Biochemist: The starting design is an antibody Fv against a glycosyl transferase family 3 N-terminal domain-containing protein from the Parcubacteria group.

Target, possibly one domain of the protein: MGHPFAKMFETALSKSTPTDNAVLTEAMRLLGKGYSPEEIFSVLERMSHGRLDDDETEILVEAVEEFETYRP

Starting design: VH: EVQLVESGGGLIQPGGSLRLSCSASEFTSGIITETWVRQAPGKGLEWVSIIDHGGYTYYADSVKGRFSISRDDSRNTLYLQMNSLRAEDTAVYYCARDEFDGNSDGEDTDFDIWGQGTMVTVSS VL: QSALTQPPSASGSPGQSVTISCTGTRSAMGKGLFISWYQQHPGKAPKLIISENSKRPSGVPARFSGSKSGNRASLTVSGLQTEDEADYYCSSYDVKEQRKVFGTGTKVTVL

Co-folded model of the target and the binder:
């Protein structure tokens, strides 16, 4: 049982490729709905740790880095 | 279908306080974001405040420090506490909601559920 | 001062097309940011008609279309009907101001 966004980001991760980052797209949708960049960042950052798949890590880190720029 | 009904508007003098309520007709099983949007007579729309599913909030600069958004999930009700009211706060106040179940792709939208508004008049 | 600027009015005859522009700063309209459009009839609440730049929610007629390129978004109403006479607002999240914003609004008149 994790944060509500984590399941959504896991689903997006399974659809992502190196050139089509669906995780970042979903995170930007949440931002547009008014969810806090801090909340989005914390979920993405937590998910990026301890993963065995290098492609999954790279996709999540791209989204983490983007949302780090939106934090105050 | 979910329906939103605002209440608590009225006439108040500058410096006064009001609390607006927004009652939803159904409890949600999804992830929601809720907002207050206002419109001064003859003017455009302004996002006043938003509260996300995790309880994170933000406010328009014009109301920061004076307004507070909150949600009581047990009563399915959104609130806007308005303090230190000014004439420029005179407006119709709408509540709105965006809801999704967290599993849908491509079905997610923006704020598509709106109340009909409650009028707040701040005048001497 | 508004991050999103729209023409104050636009008009067309029944059956014609009207296009409303929404121009903004990079922080409100830049890459990765999503634009929504709202329709408002007098005395009524706003109604979402376009989300994610170009998606129509269920029940919105196909004559409404949206697009975004650069720091400019457009709403086009084709096959204009009398009920399309309303105010139209674009909206986005401004990452610099860290809040949602509305455009300045456009009154569409059907001649």
């Amino acid at each position: 049982m994790g944060h509500p966004f984590a399941k959504m980001f896991e689903t997006a991760l399974s659809k992502s490729t190196p050139t089509d980052n669906a995780v970042l797209t979903e995170a930007m949708r949440l931002l547009g709905k008014g969810y806090s960049p801090e909340e989005i960042f914390s979920v993405l950052e937590r998910m990026s740790h301890g993963r065995l798949d290098d492609d999954e890590t790279e996709i999540l880190v791209e989204a983490v880095e983007e949302f780090e720029t939106y934090r105050p | 279908e979910v329906q939103l009904v605002e209440s608590g508007g009225g006439l108040i003098q500058p410096g006064g306080s009001l609390r607006l309520s927004c009652s939803a007709s159904e409890f949600t099983s999804g992830i929601i974001t809720e907002t207050w949007v206002r419109q001064a007579p003859g003017k455009g729309l302004e996002w006043v405040s938003i509260i996300d599913h995790g309880g994170y909030t933000y406010y328009a600069d014009s109301v920061k420090g004076r307004f507070s958004i909150s949600r009581d999930d047990s009563r399915n009700t959104l609130y806007l506490q308005m303090n230190s009211l000014r004439a420029e706060d005179t407006a119709v106040y709408y509540c709105a909601r965006d809801e999704f179940d967290g599993n849908s792709d491509g079905e997610d939208t923006d704020f598509d559920i709106w109340g009909q508004g409650t009028m707040v008049t701040v005048s001497s | 001062q508004s991050a999103l600027t729209q023409p104050p009015s636009a008009s067309g005859s029944p059956g014609q097309s009207v296009t409303i522009s929404c121009t903004g700063t990079r922080s409100a309209m830049g890459k990765g940011l999503f634009i929504s459009w709202y329709q408002q009839h007098p005395g009524k609440a706003p109604k979402l008609i376009i989300s994610e730049n170009s998606k129509r929610p269920s029940g919105v007629p196909a004559r409404f279309s949206g697009s975004k390129s650069g720091n400019r978004a457009s709403l086009t109403v084709s096959g204009l009907q009398t009920e399309d006479e309303a105010d139209y607002y674009c909206s986005s999240y401004d990452v610099k101001e860290q809040r949602k914003v509305f455009g300045t609004g456009t009154k569409v008149t059907v001649l």

How does it sit?

Structural biologist: Every structure here is predicted, and every effect comes from comparing computed interfaces rather than from measurement. Numbering runs sequentially along each chain; binder residues carry VH or VL, and all others are the target's.

VH I31, VH T33, VH D52 and VH H53 gather around target Y35. VH D98 forms a salt bridge with K33, and VH F100 lies against M8 and L30. VL covers M28, R29, L31 and Y70.

Biochemist: With that as the template, what does VH G54->K/VL L33->Y do?

Structural biologist: It is predicted to impair binding severely. In the template, VH G54 grazes E39 and VL L33 rests on M28. The variant cannot be placed reliably, so its contacts are unknown. Either larger side chain might crowd the interface, or the VH loop may need glycine's flexibility.

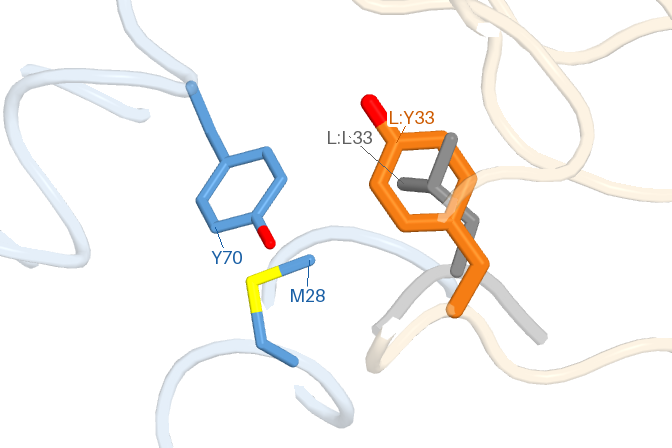
VL L33->Y near target M28 and Y70, with the old side chain gray, the new one orange and target residues blue. In every panel, a dashed line is a polar contact in that particular model; only those that persist from model to model count as bonds in the text.

Biochemist: What about VH F100->I/VH E107->P?

Structural biologist: Predicted affinity increases, and this becomes the template. VH I100 keeps the contact with M8 and trades L30 for Y35, suggesting that a compact, branched hydrophobe suits this patch. VH position 107 makes no lasting contact before or after, though proline could stiffen the loop. Either mutation may be responsible.

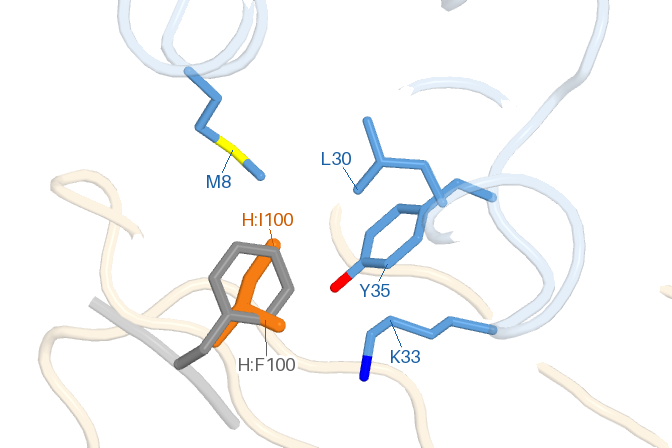
VH F100->I with target M8, L30, K33 and Y35.

Biochemist: How does VH D98->R/VH D105->Q fare?

Structural biologist: Computed binding goes down. VH R98 hydrogen-bonds to Y35 and the K33 backbone, but puts a positive charge beside that lysine where there was a salt bridge. The binder shifts, and VH T33 loses its hydrogen bond to Y35. VH Q105 also gives up faint contacts with T11 and K15, so both mutations could contribute.

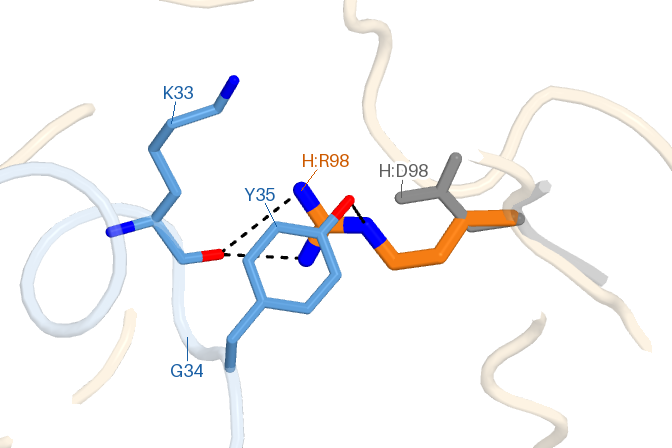
VH D98->R with target K33, G34 and Y35, the old binder overlaid on the new pose.

Biochemist: And VH D108->I/VH D110->E?

Structural biologist: Predicted affinity is essentially unchanged, so the template stays. VH I108 still leans on R29 but lacks the aspartate's salt bridges to R29 and K33. VH position 110 remains marginal, now brushing G32 as well as K33. Those bridges may be worth little, or small rearrangements elsewhere may offset their loss.

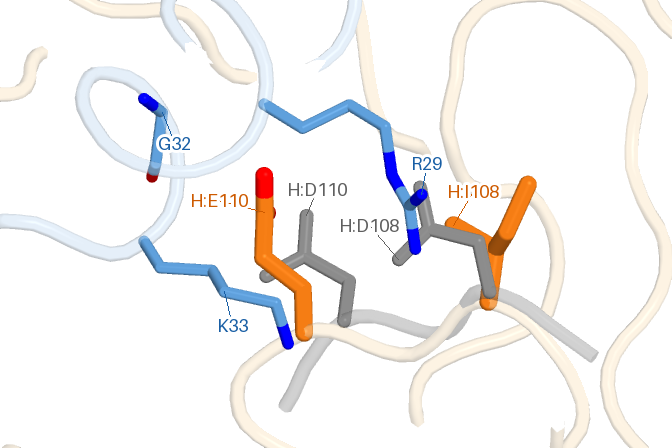
VH D108->I/VH D110->E with target R29, G32 and K33.

Biochemist: What happens with VH Y56->L/VH Y58->E?

Structural biologist: This variant is expected to be a weaker binder. VH L56 reaches S36 but no longer P37. VH Y58 lay against G34 and hydrogen-bonded to the Y35 backbone, and glutamate does neither. The tyrosines probably cover this target loop better with their broad rings.

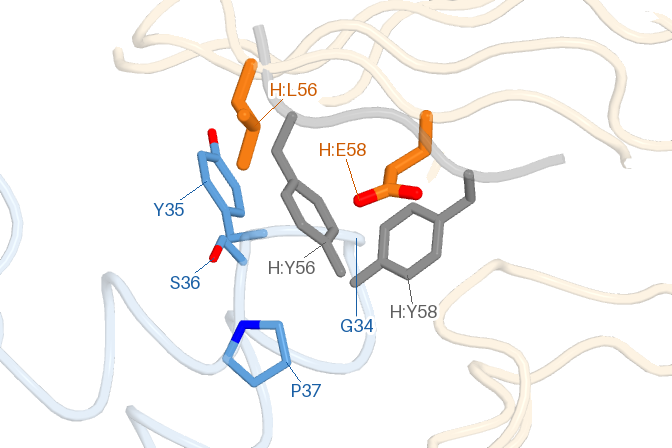
VH Y56->L/VH Y58->E with target G34, Y35, S36 and P37.

Biochemist: What of VH T33->S/VL F34->Y?

Structural biologist: Predicted affinity decreases sharply. In the template, VH T33 hydrogen-bonds to Y35, while VL F34 sits against M28 and R29. The variant only removes a methyl group and adds a hydroxyl, yet no trustworthy arrangement emerges, leaving no contacts to explain the drop.

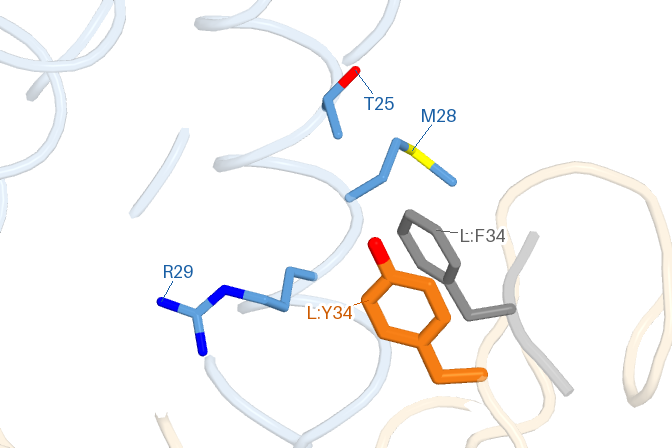
VL F34->Y with target T25, M28 and R29.

Biochemist: And the single mutation VL G32->L?

Structural biologist: It is predicted to diminish binding. The glycine skims M28, whereas leucine finds no stable partner. Across the interface, VH D52 and VH Y58 lose hydrogen bonds to the target backbone. Glycine may allow a loop shape that helps seat the whole Fv.

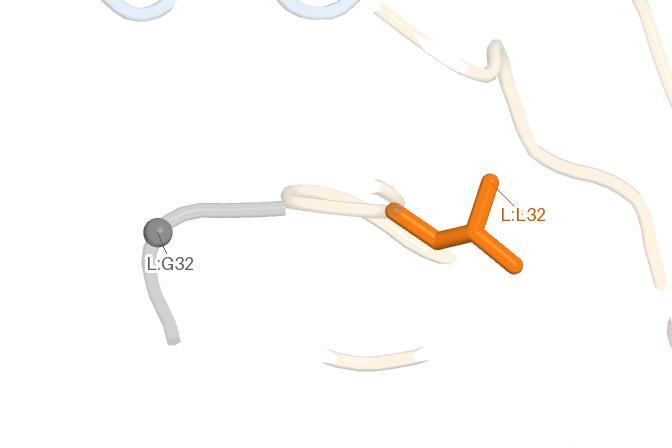
VL G32->L, the old binder overlaid on the new pose, with no target residue near enough to draw.

Biochemist: How about VH I100->Y/VH N103->D?

Structural biologist: Computed binding falls. VH Y100 keeps M8, reaches L30 and K33, and hydrogen-bonds to E26, but leaves Y35. Meanwhile VH D103 loses the asparagine's hydrogen bond to K7, with no salt bridge replacing it. Either loss could outweigh the tyrosine's wider reach.

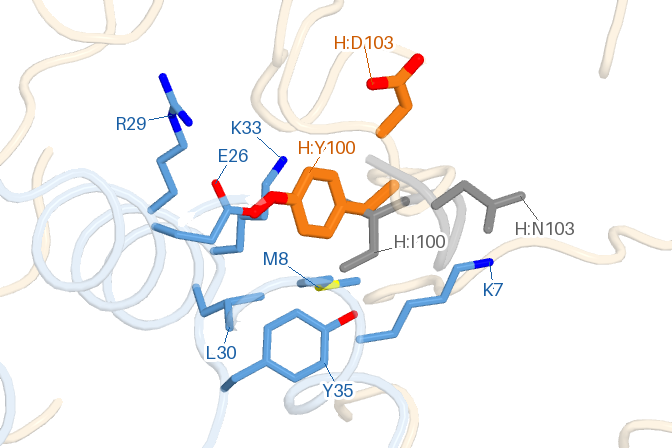
VH I100->Y/VH N103->D with target K7, M8, E26, L30, K33 and Y35.

Biochemist: What does VH T109->M/VL K100->N do?

Structural biologist: The pair is predicted to impair binding greatly. In the template, the VH T109 backbone hydrogen-bonds to K33, and VL K100 to the backbone of G32. The variant has no dependable placement, so I can only suggest that asparagine is too short to reach, or methionine too bulky to fit.

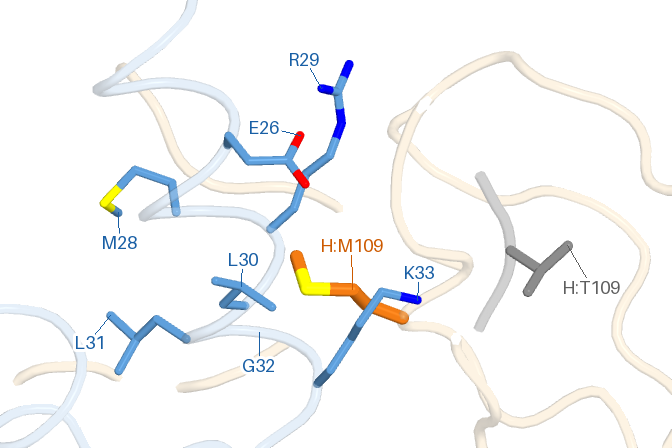
VH T109->M with target R29, G32 and K33, the variant overlaid on the earlier design's pose.

Biochemist: And VH T33->R/VH D98->F?

Structural biologist: Predicted affinity decreases. VH R33 exchanges the hydrogen bond to Y35 for bonds to the backbone of K33 and G34, and lies along G34 and Y35. VH F98 merely grazes Y35, and the salt bridge to K33 is gone. The arginine's new contacts may not repay that lost charge pairing.

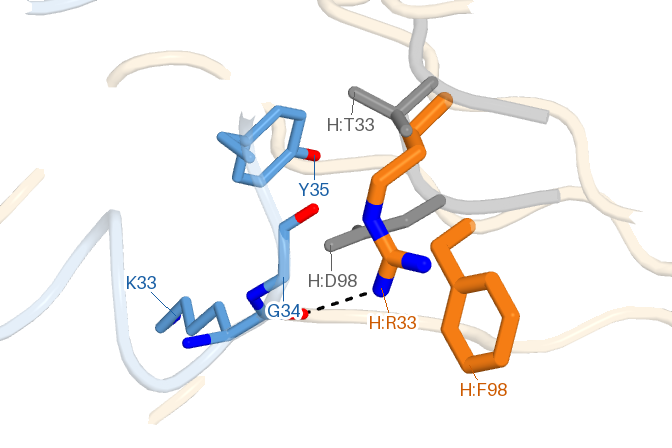
VH T33->R/VH D98->F with target K33, G34 and Y35, the old binder overlaid on the new pose.

Biochemist: What about VH D98->R alone?

Structural biologist: It is expected to give a weaker binder. Arginine contacts Y35 and hydrogen-bonds to the K33 backbone, but cannot replace the salt bridge. The binder moves, and VH I31, VH T33 and VH D52 lose contacts with Y35. This mutation is thus unfavorable by itself, plausibly because the aspartate anchors the Fv on K33.

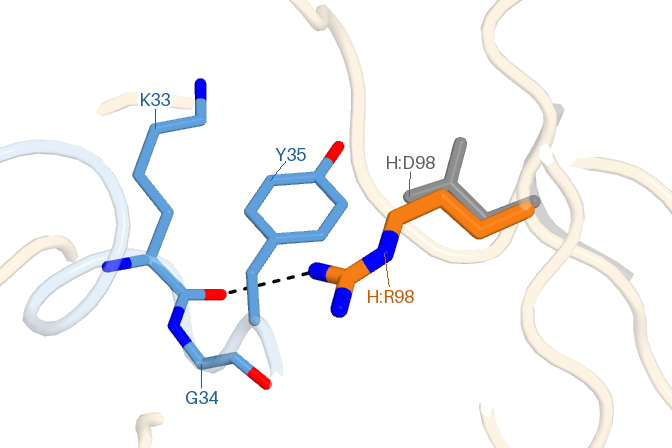
VH D98->R with target K33, G34 and Y35, the old binder superimposed on the new pose.

Biochemist: How does VH D98->Y/VL G32->I compare with the template?

Structural biologist: Computed binding goes down. VH Y98 rests on Y35 instead of pairing with K33, VL I32 loses glycine's light touch on M28, and the binder repositions. Both positions have already fared poorly when mutated singly, so either could contribute.

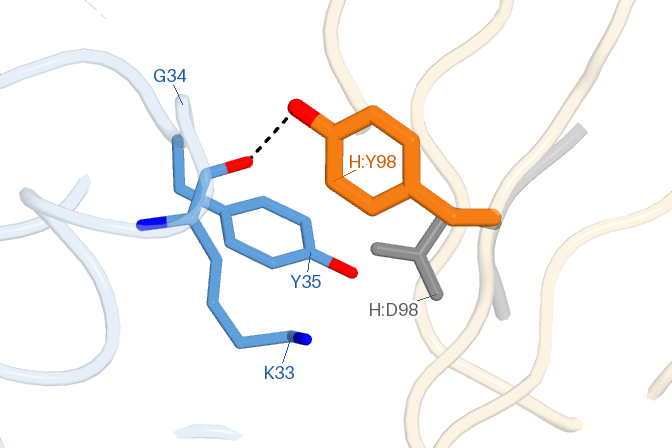
VH D98->Y with target K33, G34 and Y35, the old binder overlaid on the new pose.

Biochemist: What happens with VH T33->V/VH H53->F?

Structural biologist: This variant is predicted to improve binding and becomes the template. VH V33, similar in shape to threonine, replaces the hydrogen bond with nonpolar contact against K33 and Y35. Where histidine only brushed Y35, VH F53 settles against P4, F5 and Y35. Better burial of this hydrophobic patch is a likely reason, though the mutations' shares cannot be separated.

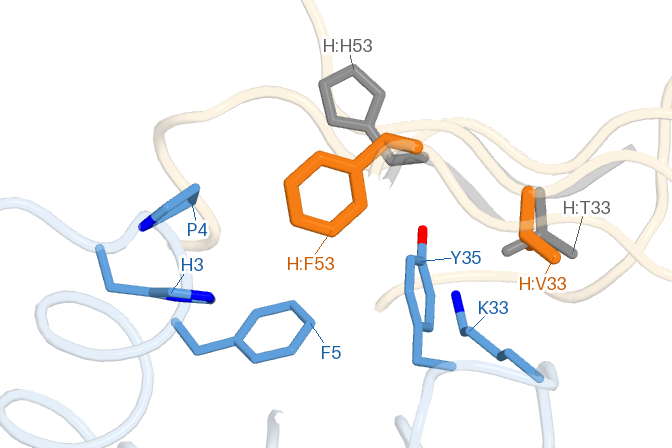
VH T33->V/VH H53->F with target H3, P4, F5, K33 and Y35.

Biochemist: And VH V33->D/VH F111->N?

Structural biologist: That is expected to be a far weaker binder. VH D33 still touches Y35, but leaves K33 and sits near the likewise negative E39. VH N111 loses a faint contact with K33. The Fv shifts, pulling VH I31 off P4 and Y35. Charge repulsion may be to blame, as may losing a phenylalanine that could support the loop's base.

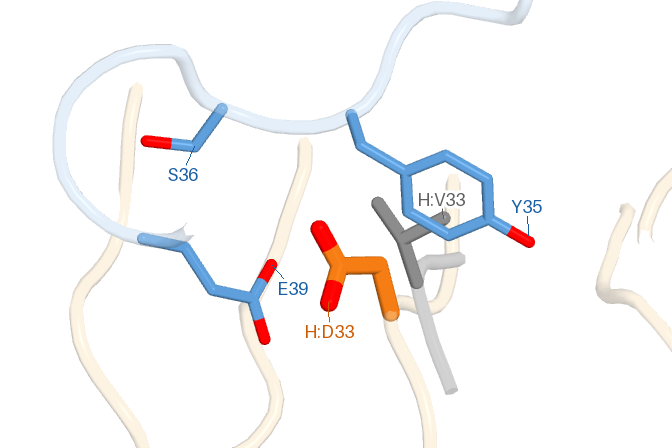
VH V33->D with target Y35, S36 and E39, the old binder overlaid on the new pose.

Biochemist: What does VH I31->M do?

Structural biologist: Predicted affinity decreases. Methionine keeps P4 but swaps Y35 for F5, and VH F53 loses its contact with P4. Being hydrophobic seems insufficient here: branched isoleucine may fit against Y35 better than a longer, more flexible chain.

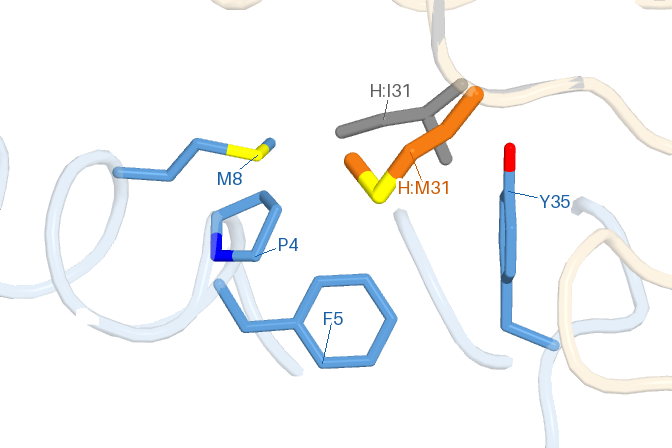
VH I31->M with target P4, F5, M8 and Y35.

Biochemist: How about VH G102->P?

Structural biologist: It is predicted to boost binding, and it joins the template. Glycine only grazed K7, while proline nestles against P4 and M8. VH I31 also gains contact with F5. The proline ring probably adds nonpolar surface while restraining the loop.

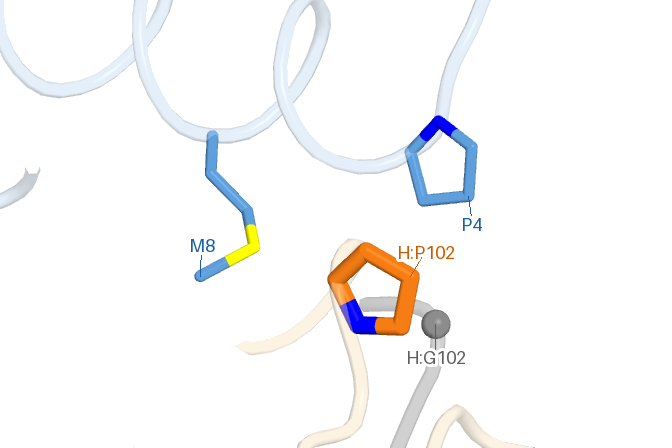
VH G102->P with target P4 and M8.

Biochemist: Which design is best overall?

Structural biologist: The one carrying VH T33->V/VH H53->F/VH F100->I/VH G102->P/VH E107->P. It is expected to be a far stronger binder than the starting design, and its interface is modelled with confidence.

Final design: VH: EVQLVESGGGLIQPGGSLRLSCSASEFTSGIIVETWVRQAPGKGLEWVSIIDFGGYTYYADSVKGRFSISRDDSRNTLYLQMNSLRAEDTAVYYCARDEIDPNSDGPDTDFDIWGQGTMVTVSS VL: QSALTQPPSASGSPGQSVTISCTGTRSAMGKGLFISWYQQHPGKAPKLIISENSKRPSGVPARFSGSKSGNRASLTVSGLQTEDEADYYCSSYDVKEQRKVFGTGTKVTVL

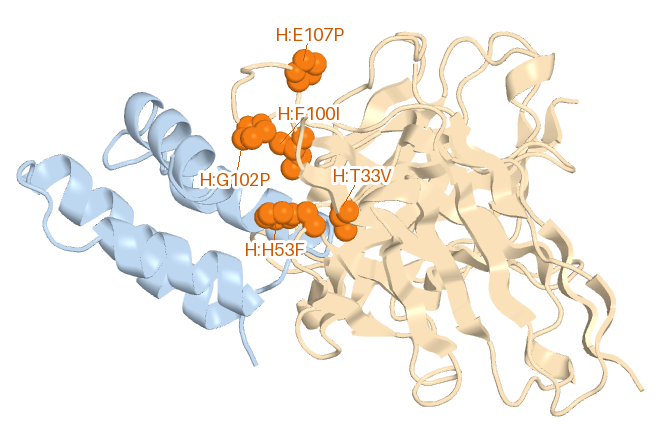
The whole final complex, with the target pale blue, the binder pale orange and side chains that differ from the start as orange spheres.

Biochemist: So what does this target want from a binder?

Structural biologist: The predictions favor well-fitted nonpolar side chains around target P4, F5, M8 and Y35: isoleucine at VH 31 and VH 100, valine at VH 33, phenylalanine at VH 53 and proline at VH 102. Of these, only VH 31 and VH 102 have support from single mutations. They also favor aspartate at VH 98 to pair with K33, whereas the salt bridges from VH D108 look more dispensable.

Glycine is preferred at VL 32. On the less direct evidence of paired mutations, so are tyrosines at VH 56 and VH 58, phenylalanine at VL 34 against M28 and R29, and lysine at VL 100 reaching the target G32 backbone.

The predictions argue against arginine or aromatics at VH 98, bulky hydrophobes at VL 32, and probably an acid at VH 33 near E39. Gaining contacts elsewhere while giving up the fit around Y35 or the VH D98 pairing with K33 tends to lower computed binding.